The site on this acylphosphatase posed a problem of mixed chemistry. Its helices offered small hydrophobic patches of alanine, leucine, valine and tryptophan, set among acidic and basic side chains. The binder, a nanobody, had to cover those patches without leaving charges buried and unpaired. Every structure and every conclusion about binding here came from computational prediction rather than measurement.

Target sequence: MAKAILLIKGRVQGVGYRWSTREKADALGLRGWVRNLKDGSVEACALGDRAVVEALIDWCKEGPAHADVSSVEVSWADSQEAESGSELSAARFEIR

Starting nanobody: QVQLQESGGGLVQSGGSLRLSCAASRNISSFNLIGWYRQAPGNQRELVASILSSGRTYYVDSVKGRFTISRDIAENTVYLQMNSLNPEDTAVYYCKGIIITSDGVSHYWGKGTQVTVSS

Here is the predicted structure of the unmutated complex.
């Protein structure tokens, strides 16, 4: 069980990024959420098997077809934070 | 049509070694993740080891130092070298692949191969 917080910069709002991230993460069986930030970036939280979370992160570097991703900054939570996170209570990956 | 075929399972005495192979029907570089899962009787299927398209590997704590995942891109095969086996490693081992495309996420499972470690 691993938890990552992603900060995604570039032309990433208004291009279906949040919807695409939710769909991919949900199909991967990951928990978490994705949201737009005021500065035009996208923030996401992904929780699940470490390798599967890494696969989502790799996809986020590309994003949906109309996105122009300039960077994906990744912060990993420790195992205790990952197992106690409120993201586990949601039935599927959320858009916030 | 994507297929994954496991081989290399069998019966081995405690302390022994086996190498599992997972042959893919397409270029293994096209998989975002290929991994080995195992399921013992009465248990849930659990991750054992995985390798990302980048070559980065991950292991569950119970197999670290004993198992090694690797790949041969030219042979389209992923391997699991299992050393220092003990009876708790007895399970059906499954190869799993994940492909992420613009259209969605596809999951592929092999049929599994039995590994039995006798005491």
């Amino acid at each position: 069980m691993a938890k990552a917080i992603l900060l995604i910069k570039g032309r990433v709002q208004g291009v279906g990024y949040r919807w695409s991230t939710r769909e991919k993460a949900d199909a991967l069986g990951l928990r978490g959420w994705v949201r737009n930030l005021k500065d035009g970036s996208v923030e996401a939280c992904a929780l699940g098997d470490r390798a599967v979370v890494e696969a989502l992160i790799d996809w986020c570097k590309e994003g949906p077809a109309h996105a122009d991703v300039s960077s994906v900054e990744v912060s990993w939570a420790d195992s205790q934070e990952a197992e106690s996170g409120s993201e586990l209570s949601a039935a599927r990956f959320e858009i916030r | 049509q994507v297929q994954l075929q496991e081989s290399g399972g069998g019966l081995v005495q405690s302390g022994g070694s086996l190498r599992l192979s997972c042959a893919a029907s397409r270029n293994i570089s096209s998989f975002n993740l290929i991994g080995w899962y195992r399921q013992a009787p009465g248990n849930q299927r659990e991750l054992v080891a995985s390798i990302l398209s980048s070559g980065r590997t991950y292991y569950v704590d119970s197999v670290k130092g004993r198992f090694t995942i690797s790949r041969d891109i030219a042979e389209n095969t992923v391997y699991l070298q299992m050393n220092s086996l003990n009876p708790e490693d007895t399970a059906v081992y499954y190869c799993k692949g994940i492909i992420i495309t613009s259209d969605g996420v596809s999951h592929y499972w092999g049929k599994g191969t039995q590994v039995t470690v006798s005491s």

Numbering runs sequentially along each chain, with no antibody scheme. All mutations were in the nanobody.

## Step 1: CDR2

With the starting design as the baseline, Leu52→Gln sharply lowered predicted affinity. The leucine had rested against target Glu54 and Ala55, and the variant could not be placed reliably. A flexible amide was probably a poor substitute for that hydrophobic cover.

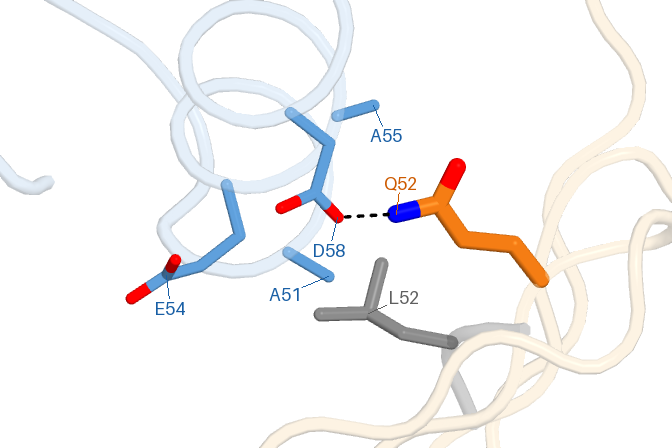
Leu52→Gln near target Glu54 and Ala55, with the old side chain gray, the new one orange and target residues blue. The close-ups each come from a single predicted structure, whose polar contacts are dashed; only those that persist from model to model count as bonds in the text.

## Step 2: CDR1 and CDR3

The predicted affinity of the Asn32→Thr, Ser102→Asn variant came out far ahead of the running best, and both mutations were kept. Thr32 met target Ala55, where asparagine had made no lasting contact, while Asn102 retained the backbone hydrogen bond to target Lys24. Framework Tyr37 and Leu47 reached target Asp49 and Ala51, and binder Arg56 no longer sat near the like-charged target Arg50. Neither mutation could be credited alone.

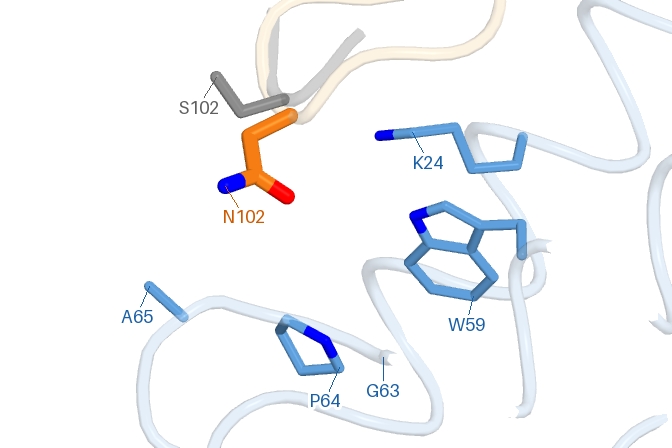
Ser102→Asn beside target Lys24 and Trp59.

## Step 3: CDR1 and CDR3

According to the structural model, Leu33→Trp with Lys96→Phe greatly decreased binding. Leu33 had lain on target Ala51 and Ala55, and Lys96 had grazed target Val52. No dependable complex emerged, perhaps because the rings needed more room than this close approach allowed.

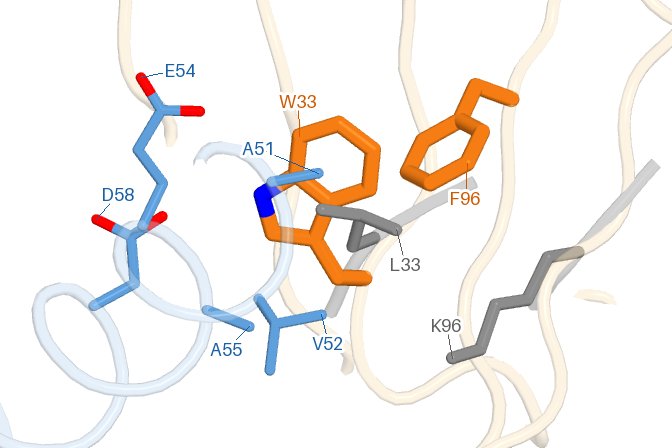
Leu33→Trp and Lys96→Phe near target Ala51, Val52 and Ala55.

## Step 4: CDR3

Grafting Asn102→Val onto the running best greatly loosened its predicted grip. The backbone hydrogen bond to target Lys24 disappeared, leaving only a glancing contact. Serine and asparagine had both supported that bond, so the β-branched valine may have disfavored the loop shape it required.

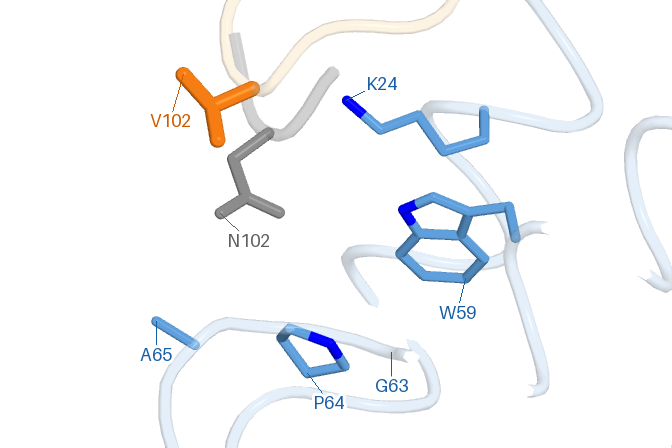
Asn102→Val beside target Lys24 and Trp59.

## Step 5: CDR3

Against the running best, Ile100→Leu lowered predicted affinity substantially. Ile100 had nestled among target Lys24, Leu28, Ala55 and Trp59, and its isomer left the binding mode uncertain. Since the two are similarly hydrophobic, the branch position probably mattered.

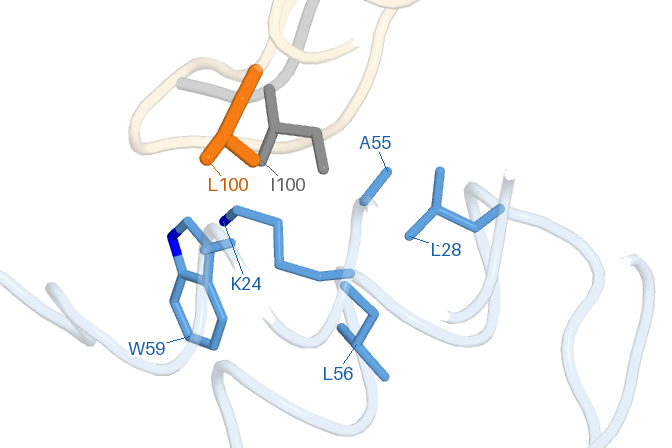
Ile100→Leu, overlaid on the earlier pose, among target Lys24, Leu28, Ala55 and Trp59.

## Step 6: CDR2 and CDR3

The Ser53→Asn, Ile98→Glu variant came out far behind the running best in predicted affinity. Ser53 had only brushed target Asp58, whereas Ile98 had covered target Leu28 and Val52. The model found no convincing arrangement, plausibly because a carboxylate is costly to bury on such a patch, though the mutations were not separated.

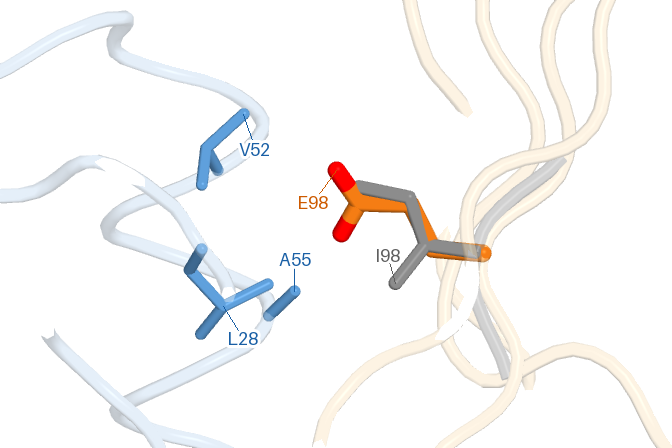
Ile98→Glu, overlaid on the earlier pose, near target Leu28 and Val52.

## Step 7: CDR1 and CDR2

In the model, Ile34→Val with Ser53→Arg increased binding, and this became the running best. Arg53 formed a salt bridge with target Asp58, which serine had scarcely reached. Binder Thr32 also gained contact with Asp58, and binder Leu47 with target Arg50, while binder Leu33 left target Ala55. The charge pair was the likelier cause, since residue 34 made no sustained target contact in either form, but an indirect effect remained possible.

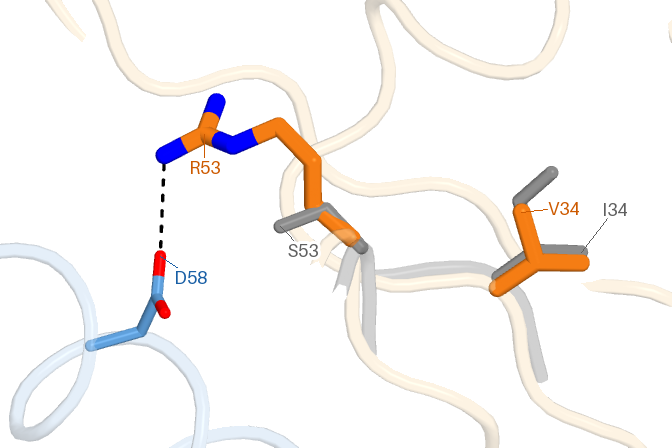
Ser53→Arg and Ile34→Val, shown with target Asp58.

## Step 8: CDR2 and CDR3

Introducing Arg53→Tyr and Ile98→Gln into the running best severely loosened its predicted grip. The variant had no trustworthy placement. It gave up both the charge that paired with target Asp58 and the aliphatic cover over target Leu28 and Val52, and either loss could have been responsible.

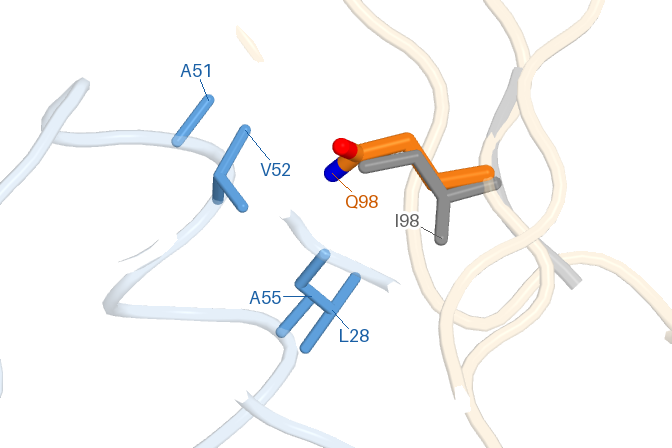
Ile98→Gln, overlaid on the earlier pose, near target Leu28 and Val52.

## Step 9: CDR3

Relative to the running best, Thr101→Phe with Val105→Tyr sharply lowered predicted affinity. Thr101 had hydrogen-bonded through its backbone to target Lys24, and Val105 had sat against target Lys24, Ala27 and Leu28. The docking became uncertain, suggesting that one or both rings disturbed the loop's fit along this helix.

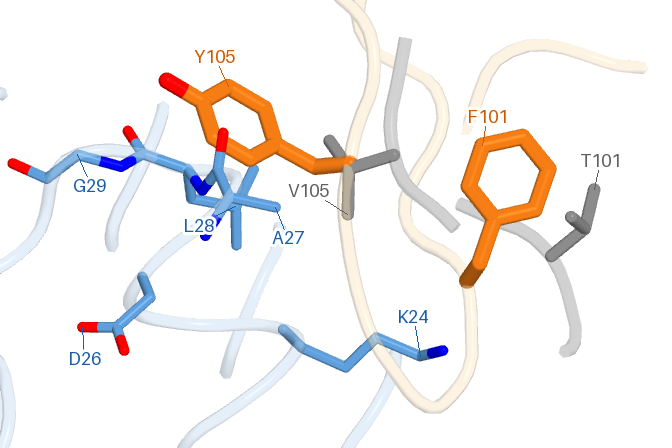
Val105→Tyr and Thr101→Phe, overlaid on the earlier pose, near target Lys24, Ala27 and Leu28.

## Step 10: CDR1 and CDR3

The computed affinity of the Thr32→Leu, Asp103→Gln variant fell far behind the running best. Thr32 had touched target Ala55 and Asp58, while Asp103 had no regular partner. The complex was poorly defined, possibly because leucine was too large or too nonpolar there, although the mutation at 103 could also have altered CDR3.

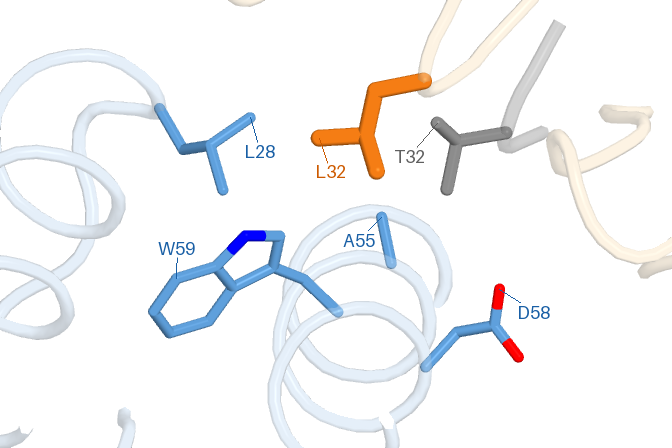
Thr32→Leu near target Ala55 and Asp58.

## Step 11: CDR2 and CDR3

According to the model, Tyr58→His with Lys96→Ser decreased binding. His58 kept tyrosine's contact with target Arg50 and added Ala51, but Ser96 lost lysine's faint touch on target Val52. Binder Leu52 regained target Ala55, while binder Tyr37 lost its hydrogen bond and packing with target Asp49, and binder Thr32 left target Asp58. Those more distant losses may have outweighed the gains.

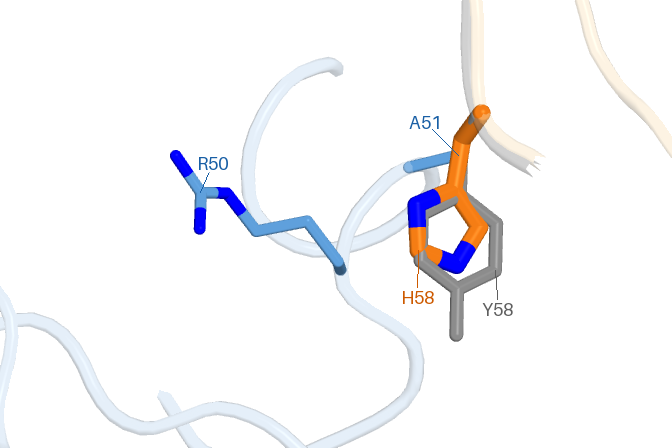
Tyr58→His near target Arg50 and Ala51, with the old binder overlaid on the new pose.

## Step 12: CDR1 and CDR2

Grafting Leu33→Val and Leu52→Phe onto the running best greatly weakened its modelled grip. The two binder leucines had rested on target Ala51 and Glu54, respectively. Shortening one and enlarging the other left no credible pose, perhaps by spoiling the fit against this helix.

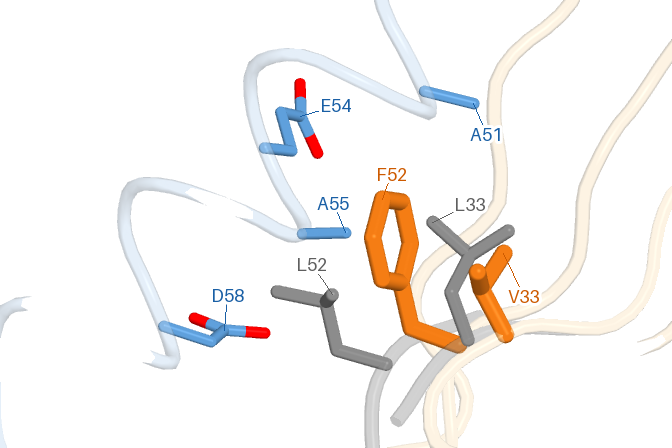
Leu52→Phe and Leu33→Val near target Ala51 and Glu54.

## Step 13: CDR2

With the running best as the baseline, Leu52→Tyr lowered predicted affinity. Tyrosine kept the contact with target Glu54 and added a hydrogen bond to the backbone of target Ala51. However, binder Arg56 replaced Arg53 in the salt bridge to target Asp58, and binder Thr32 and Leu47 lost target Asp58 and Arg50, respectively. The new bond apparently did not repay that rearrangement.

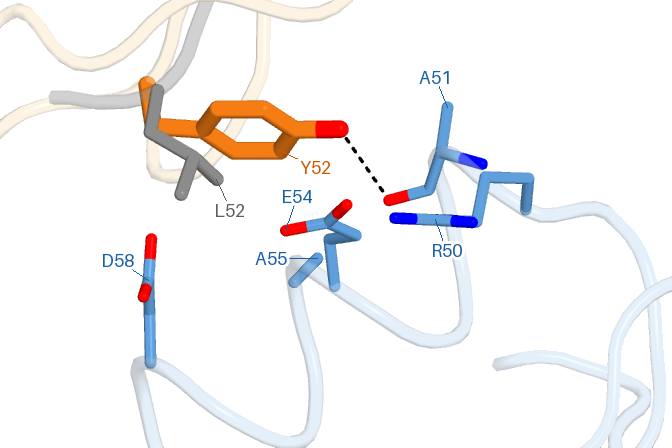
Leu52→Tyr near target Ala51, Glu54 and Asp58.

## Step 14: CDR1 and CDR2

Set against the running best, the Leu33→Arg, Ser50→Pro variant came out far behind in predicted affinity. Leu33 had packed against target Ala51, which Ser50 only skimmed, and the model could not settle on a complex. Arginine brought charge to a nonpolar contact and proline could have distorted the binder's strand, so either was a plausible cause.

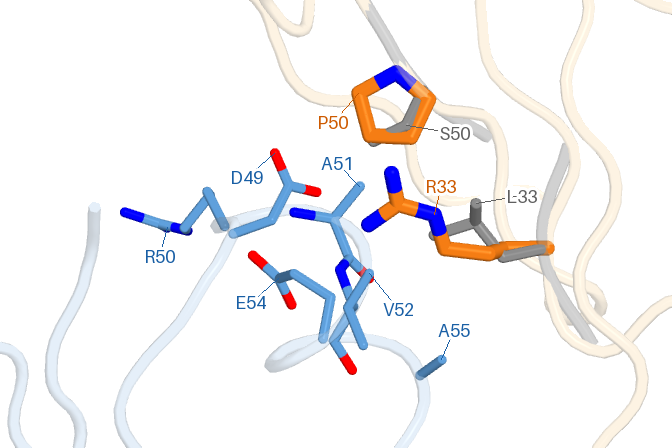
Leu33→Arg and Ser50→Pro, overlaid on the earlier pose, near target Ala51.

## Step 15: CDR1

In the structural model, Leu33→Gln greatly decreased binding. With the leucine over target Ala51 replaced, the nanobody's position became unreliable. This single mutation showed that position 33 mattered in itself, probably because an alanine methyl offers an amide no hydrogen-bonding partner.

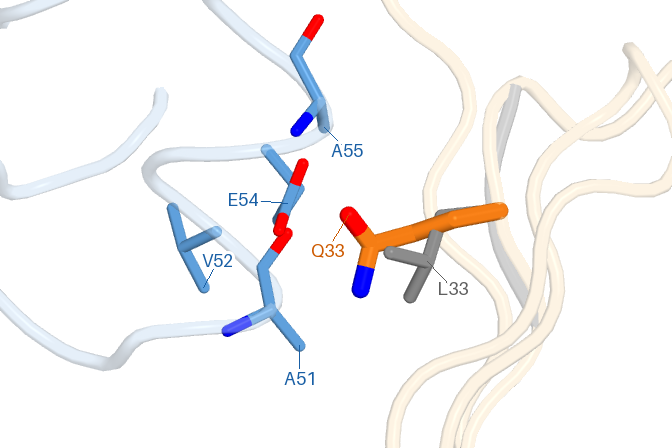
Leu33→Gln, overlaid on the earlier pose, near target Ala51 and Ala55.

## Step 16: CDR1

Placing Thr32→Val in the running best greatly loosened its predicted grip. Valine kept target Ala55 but lost Asp58. Binder Tyr58 gained target Ala51 and a hydrogen bond to target Glu54, while framework Tyr37 and Leu47 lost target Asp49 and Arg50. Valine nearly matches threonine in shape, so the hydroxyl seemed important, perhaps as a more tolerable neighbor for the aspartate.

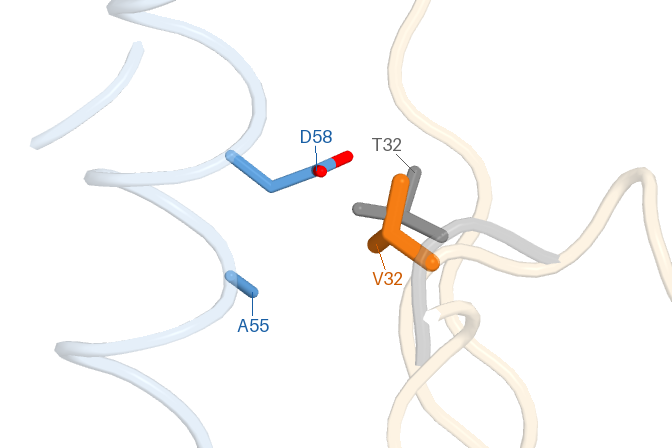
Thr32→Val beside target Ala55 and Asp58.

## Step 17: CDR1 and CDR2

Compared with the running best, Leu33→Ile with Tyr58→Asn sharply lowered predicted affinity. Ile33 kept target Ala51 and added Ala55, while Asn58 traded tyrosine's packing on target Arg50 for a hydrogen bond to target Glu54. Losing the ring against arginine may have hurt, but the contacts did not explain so large a drop.

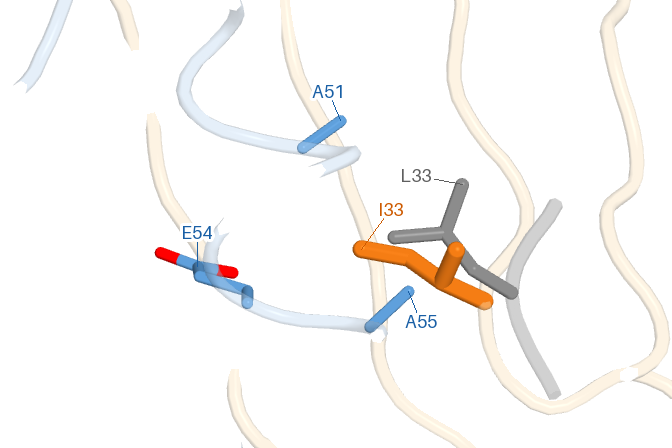
Leu33→Ile near target Ala51 and Ala55.

## Step 18: CDR3

The predicted affinity of the His107→Leu variant came out ahead of the running best, and the mutation was kept. Histidine had hydrogen-bonded to the backbone of target Ala27 and leaned on target Leu28. Leucine touched both only lightly, and binder Ile98 also lost Leu28. These contacts did not account for the gain.

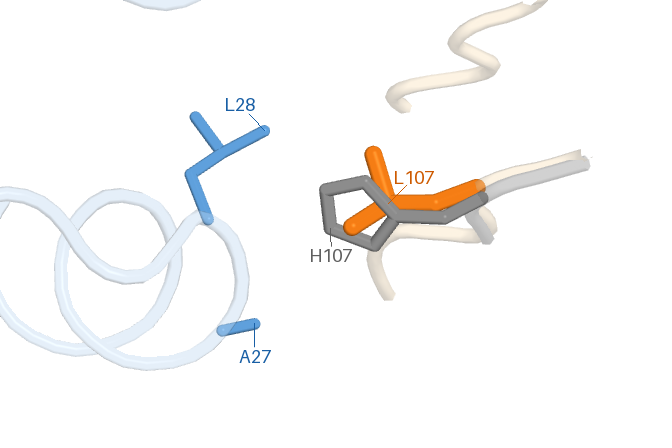
His107→Leu beside target Ala27 and Leu28.

## The resulting design

The best design overall carried Asn32→Thr, Ile34→Val, Ser53→Arg, Ser102→Asn and His107→Leu. It was predicted to bind far better than the starting nanobody, with a confidently modelled interface.

Final nanobody: QVQLQESGGGLVQSGGSLRLSCAASRNISSFTLVGWYRQAPGNQRELVASILRSGRTYYVDSVKGRFTISRDIAENTVYLQMNSLNPEDTAVYYCKGIIITNDGVSLYWGKGTQVTVSS

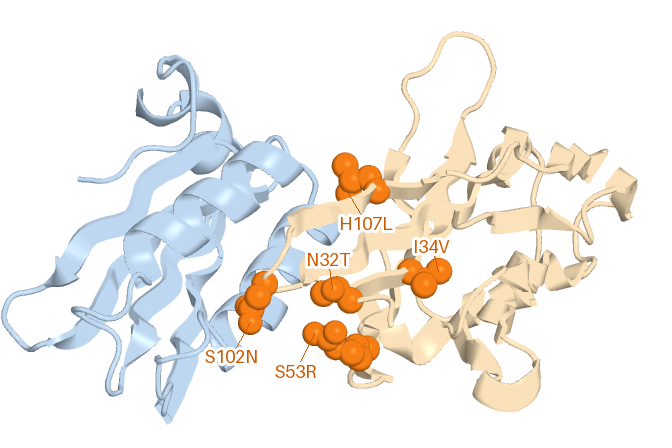
The final complex, with the target pale blue, the binder pale orange and side chains that differ from the start as orange spheres.

## What the target wanted

The predictions favored closely fitted aliphatic side chains at the center: binder Ile100 among target Lys24, Leu28, Ala55 and Trp59, binder Leu33 on target Ala51, and binder Leu52 against target Glu54. Binder Ile98 on target Val52 and Ala55, and Val105 beside target Ala27 and Leu28, fitted this pattern, although neither was mutated alone.

Around that center, they favored a small hydroxyl-bearing Thr32 near target Asp58, Arg53 and Arg56 paired with target Asp58 and Glu54, and Tyr58 against target Arg50. The backbone of binder residues 101 and 102 held target Lys24, with asparagine preferred to valine at 102. Framework Tyr37 and Leu47 extended the interface over target Asp49, Arg50 and Ala51, and leucine was preferred to histidine at binder position 107.

The predictions argued against polar, charged or aromatic replacements at the aliphatic contacts, and against new hydrogen bonds gained by displacing existing partners. Even conservative swaps such as Ile100→Leu and Thr32→Val carried a large predicted cost.